Designing a minibinder against a Theileria prefoldin subunit

Target, a prefoldin subunit from Theileria: MEDLINEINSLREKHREQTIVHSQLLTQQNESTAALNEIKLVEDDTKIFKATGPILTSQTKEDAVSTISKRLEYINTEIETVDKSITTLQSKIEEKCKKLEALKAKNTPTVPAST

Starting binder, 70 residues: SLEDLKKRKEYLEKVYEHAIEEYNELAANPNANSPEARQILEEYRLIIDVFFPAIHQLEKKIRKLEKEEQ

The site was mostly helical, with the target's nonpolar A34, A35, I39, A64 and I68, and I48 from a strand, lying among the charged E31, E38 and R71. The binder's first helix ran along target E31, A34 and E38. Its second helix laid L46, V50 and F51 on the nonpolar surface and paired E43 with target R71.

All structures and outcomes here were predicted by computation, and none was tested experimentally. Each trial made substitutions in the parent sequence, meaning the best binder so far, and was compared with it.

1. F51L+Q57R ranked better and became the parent sequence. On the second helix, F51 had rested against target A34, A35 and E38, which the smaller leucine only grazed. R57 brushed target V42, where glutamine had made no lasting contact. The binder shifted, bringing V50 onto target A35 and A54 onto target E38, while Y11 and H18 lost packing against target A34 and E31, respectively. Less bulk may have let the helix settle, but neither substitution was tested alone.

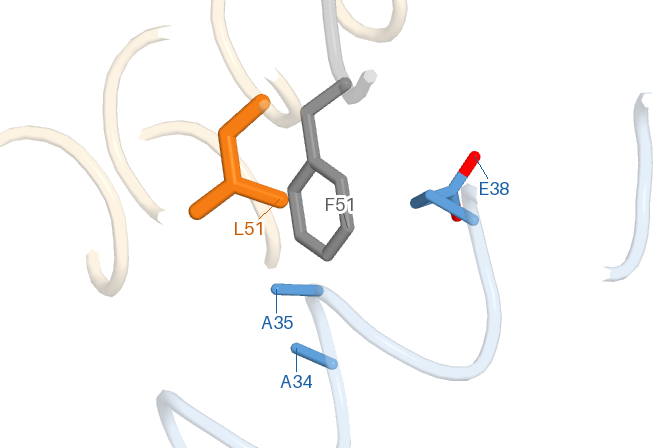
F51L beside target A34, A35 and E38, with the old side chain in gray, the new one in orange and target residues in blue. Dashes in these pictures mark polar contacts in a single prediction; the description keeps to bonds found in a majority of the models.

2. With R8L+A54K, predicted binding was far weaker, and the pair was discarded. R8, on the first helix, had formed a salt bridge with target E38, against which binder A54 also packed. The variant could not be placed reliably. Leucine cannot form that bridge, and lysine may have crowded a space suited to alanine, so either could have been responsible.

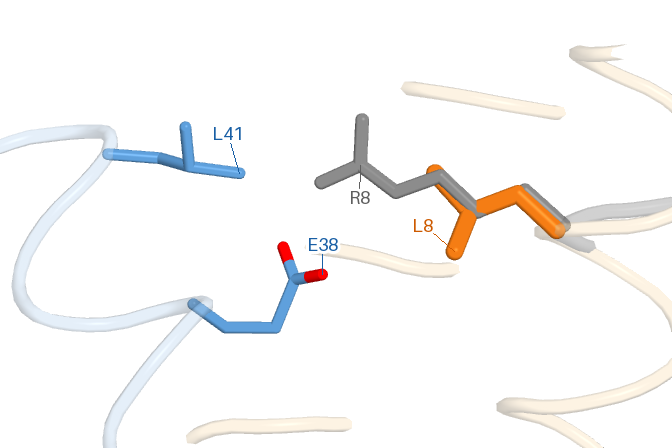
R8L near target E38 and L41, overlaid on the parent's pose.

3. Y11R ranked far worse and was dropped. This first-helix tyrosine had only skimmed target N30 and A34, yet arginine left the binder without a dependable pose. Such light contacts did not explain so large a loss.

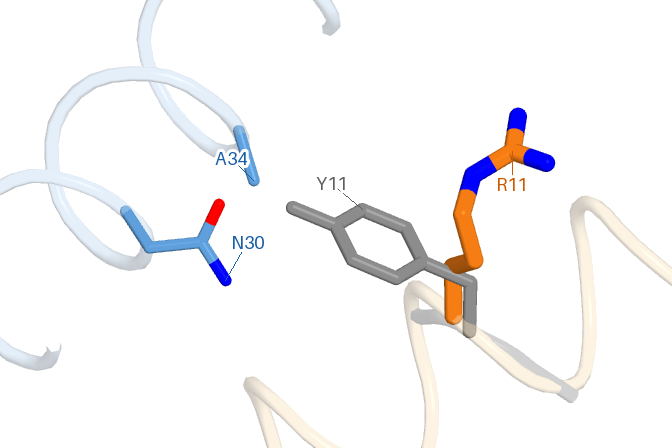
Y11R, superimposed on the parent's pose, with target N30 and A34.

4. H18S strengthened predicted binding and was kept. On the first helix, histidine had leaned on target T27 and hydrogen-bonded to target E31. Serine gave up the packing but preserved the bond, suggesting that a small hydroxyl side chain served this carboxylate well enough. The gain came even though binder E22 moved near the like-charged target E31.

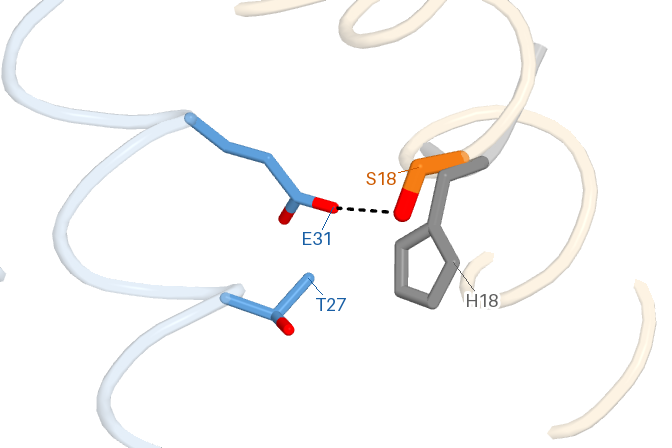
H18S with target T27 and E31.

5. Y11F+I40H made predicted binding much weaker, so the parent sequence stayed. Binder Y11 had lightly touched target N30 and A34, as had the second helix's I40 with target R71. No trustworthy pose emerged, and the contacts could not show whether removing the hydroxyl or introducing histidine mattered more.

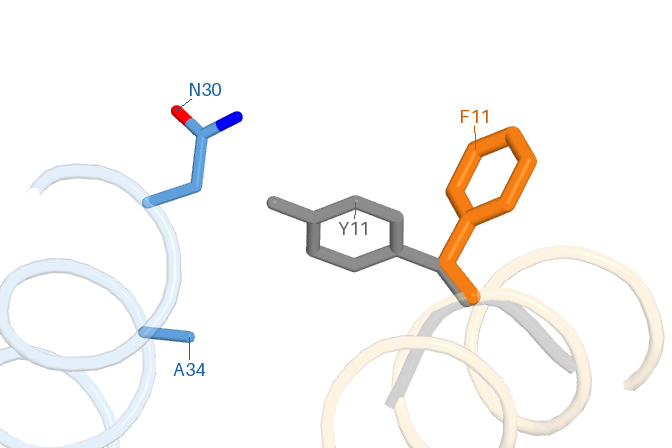
Y11F near target N30 and A34, placed in the parent's pose.

6. P53K+A54D ranked far worse and was set aside. On the second helix, P53 had grazed target F49 and A54 had sat against target E38. The variant's placement was uncertain. Repulsion between aspartate and that glutamate was a plausible cause, although replacing proline could also have reshaped the helix.

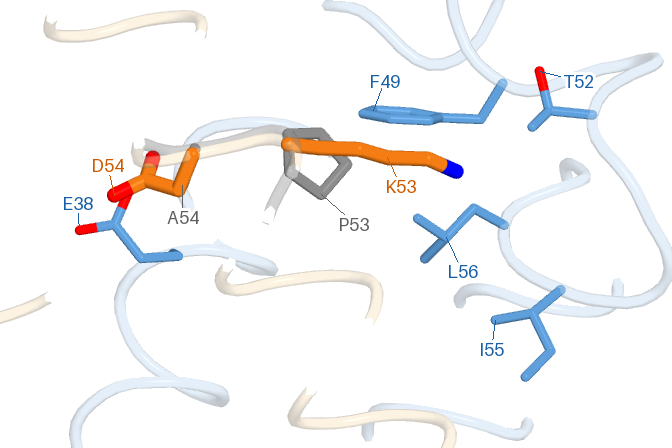
P53K+A54D overlaid on the parent's pose, with target E38, F49, T52, I55 and L56.

7. Y44V gave stronger predicted binding and was carried forward. The second-helix tyrosine had made glancing contact with target Q28, E31 and R71, and valine retained only the last. Elsewhere, binder E22 gained a salt bridge to target R71, Y11 a hydrogen bond to target N30, and I47 packing against target S32. Removing a bulky, little-used ring may have let these residues approach.

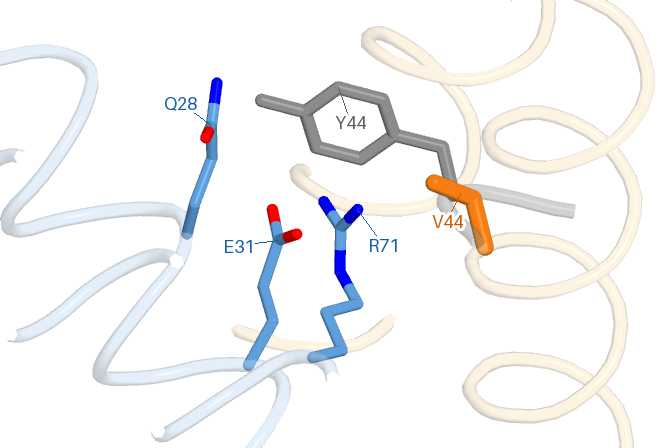
Y44V beside target Q28, E31 and R71.

8. E22T left the ranking about the same and was not adopted. This first-helix position still packed against target Q28, and a hydrogen bond replaced its like-charge approach to target E31, but the salt bridge to target R71 disappeared. These effects, with some rearranged packing elsewhere, may have cancelled.

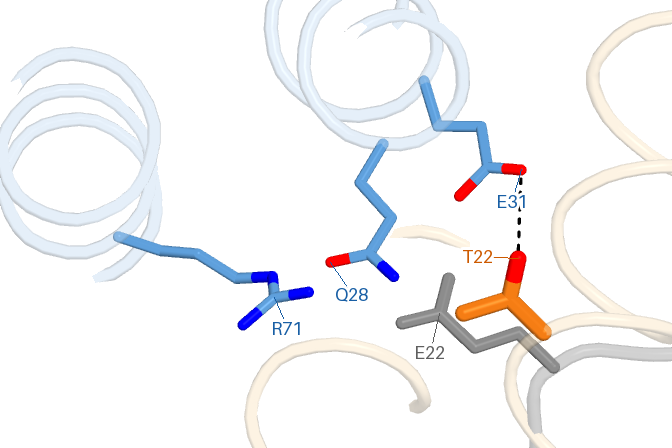
E22T with target Q28, E31 and R71.

9. I47L ranked far worse and was rejected. From the second helix, isoleucine had nestled against target E31, S32, A35 and I68, whereas leucine scarcely reached A35. The binder shifted, gaining contacts with target A34 and L41 but losing the hydrogen bonds from Y11 to target N30 and from S18 and the A19 backbone to target E31. Since the side chains are isomers, shape probably made the difference.

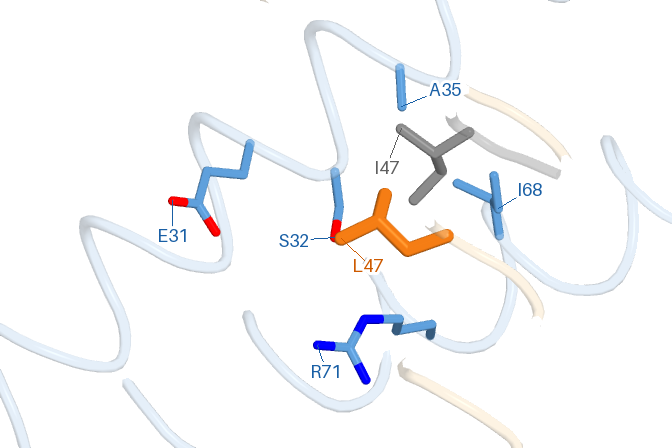
I47L among target E31, S32, A35, I68 and R71.

10. After L12F, predicted binding was weaker, so leucine stayed on the first helix. Both side chains lay against target E38. Binder R57 gained a salt bridge to that glutamate, but Y11 lost its bond to target N30 and V50 its packing against target I48. The larger ring may have disturbed the wider fit.

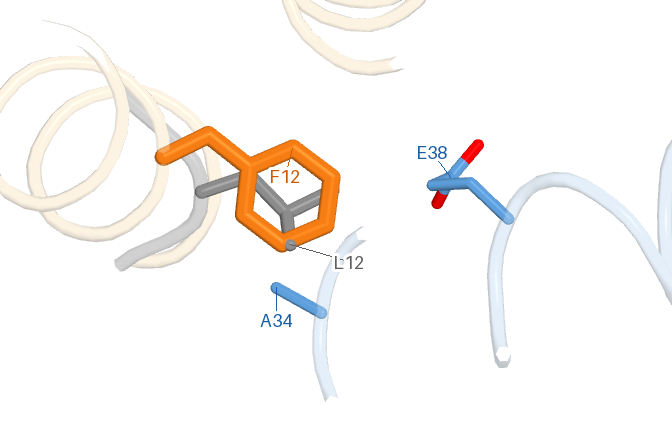
L12F beside target A34 and E38.

11. E43Q+L46K greatly weakened predicted binding and went no further. On the second helix, E43 had formed a salt bridge with target R71, while L46 had fitted against target Q59, A64, T67 and I68. No reliable complex was obtained. Neutralizing the acid or putting a charge on a largely nonpolar patch could each have caused the loss.

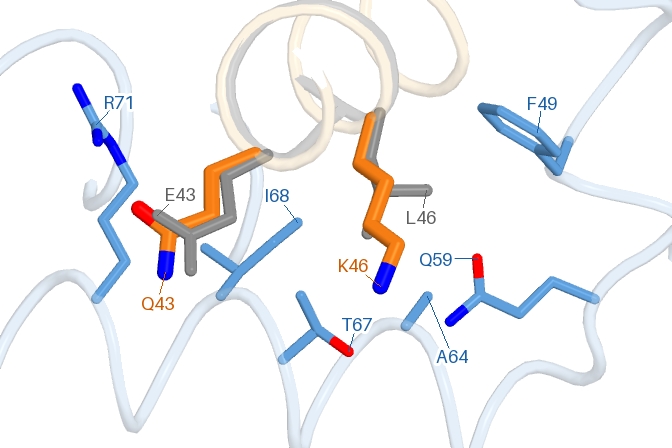
E43Q+L46K in the parent's pose, with target F49, Q59, A64, T67, I68 and R71.

12. F52I ranked about level with the parent sequence, which was retained. Neither side chain at this second-helix position touched the target consistently, which probably explained the tolerance. Packing against target A34 passed from binder L51 to V15.

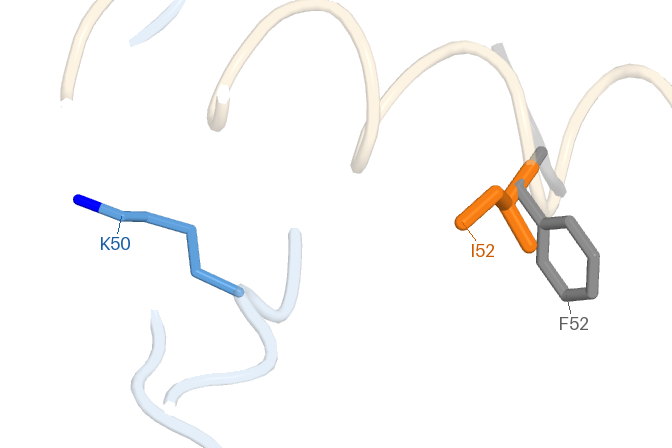
F52I with target K50.

13. With I47Y, the binder ranked far worse, and isoleucine remained. Its fit against target E31, S32, A35 and I68 gave way to an uncertain placement. Tyrosine was probably too large for the space, consistent with the sensitivity to shape suggested by leucine.

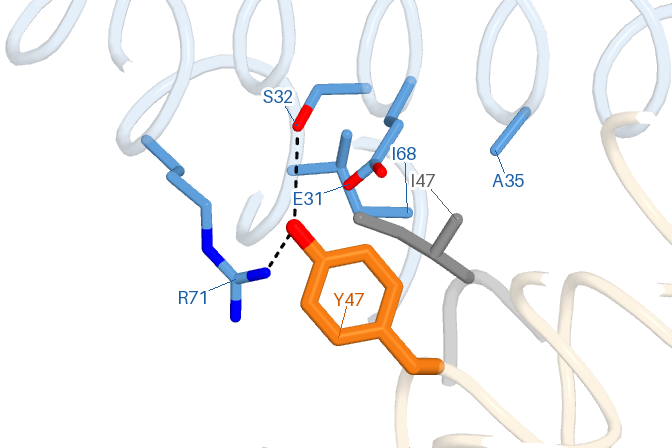
I47Y superimposed on the parent's pose, among target E31, S32, A35, I68 and R71.

14. I47T weakened predicted binding and was not kept. Threonine still packed against target E31 and A35 but no longer against S32 or I68, and binder V50 lost its packing on target I48. Threonine branches at the beta carbon like isoleucine but is smaller and more polar. That partial resemblance may explain why it cost less than leucine or tyrosine.

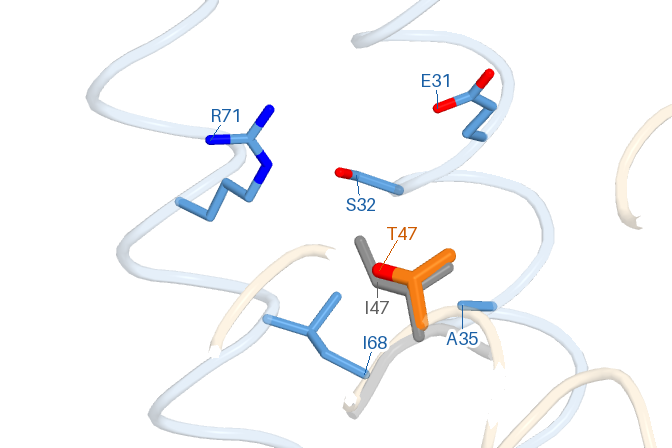
I47T with target E31, S32, A35, I68 and R71.

15. R45Q+D49A ranked better and entered the parent sequence. Both second-helix positions faced target strand residues. R45 had only brushed target A51, whereas glutamine hydrogen-bonded to its backbone and lay against target K50. Binder position 49 moved its packing from target F49 to K50. Binder L46 gained target I48 as V50 lost it, I47 lost target I68, and Y11 lost its bond to target N30. A neutral amide may have suited a backbone site beside lysine better than arginine did, though the substitutions were not separated.

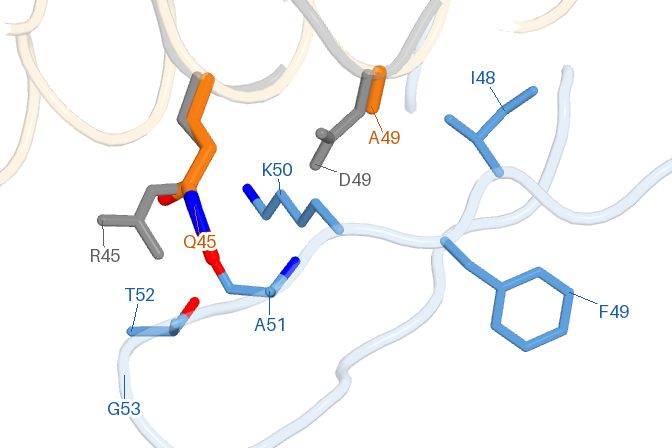
R45Q+D49A beside target I48, F49, K50, A51, T52 and G53.

16. R8H left predicted binding essentially unchanged, and arginine stayed. On the first helix, the salt bridge to target E38 became a hydrogen bond, and Y11 regained its bond to target N30. A polar partner for this glutamate apparently sufficed.

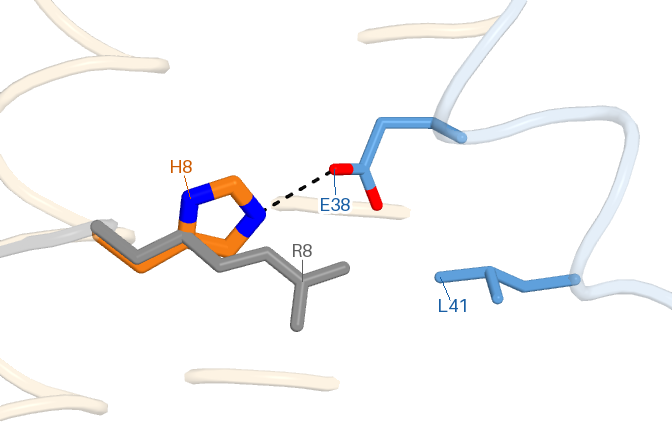
R8H near target E38 and L41.

The best design came from trial 15, carried H18S+Y44V+R45Q+D49A+F51L+Q57R, and ranked far better than the start, with a confidently predicted interface.

Final sequence: SLEDLKKRKEYLEKVYESAIEEYNELAANPNANSPEARQILEEVQLIIAVLFPAIHRLEKKIRKLEKEEQ

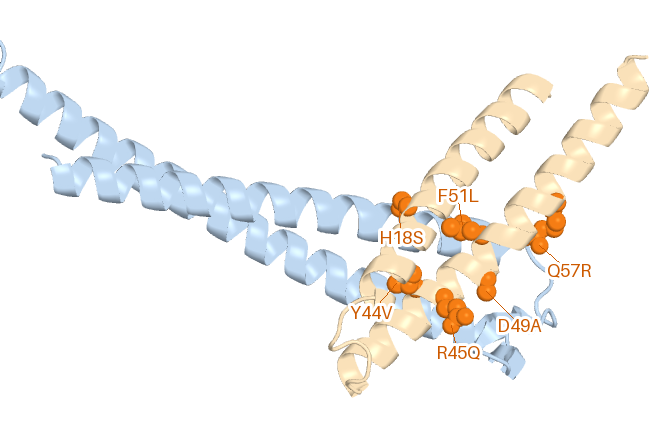
The final complex, with the target in pale blue, the binder in pale orange and side chains that differ from the start as orange spheres.

Against this target, the predictions favored a closely fitted aliphatic face on the binder's second helix. Isoleucine at 47, against target E31, S32 and A35, outranked leucine, tyrosine and threonine. Binder L46 covered the patch around target I48, A64 and I68, V50 and L51 covered target A34, A35 and I39, and the small A54 met target E38. Valine was preferred to tyrosine at binder position 44, while position 52 tolerated a nonpolar swap.

Around that face, the predictions favored polar partners: arginine or histidine at 8 for target E38, and serine at 18 for target E31. The best design also offered the acidic E22 and E43 to target R71, and Q45 with A49 to the strand at target K50 and A51, although threonine served about as well at 22. Changes to avoid in the binder were phenylalanine at 12 and arginine at 11 and, on evidence from paired substitutions only, a charge at 46 or 54, a nonpolar residue at 8, or loss of the acid at 43.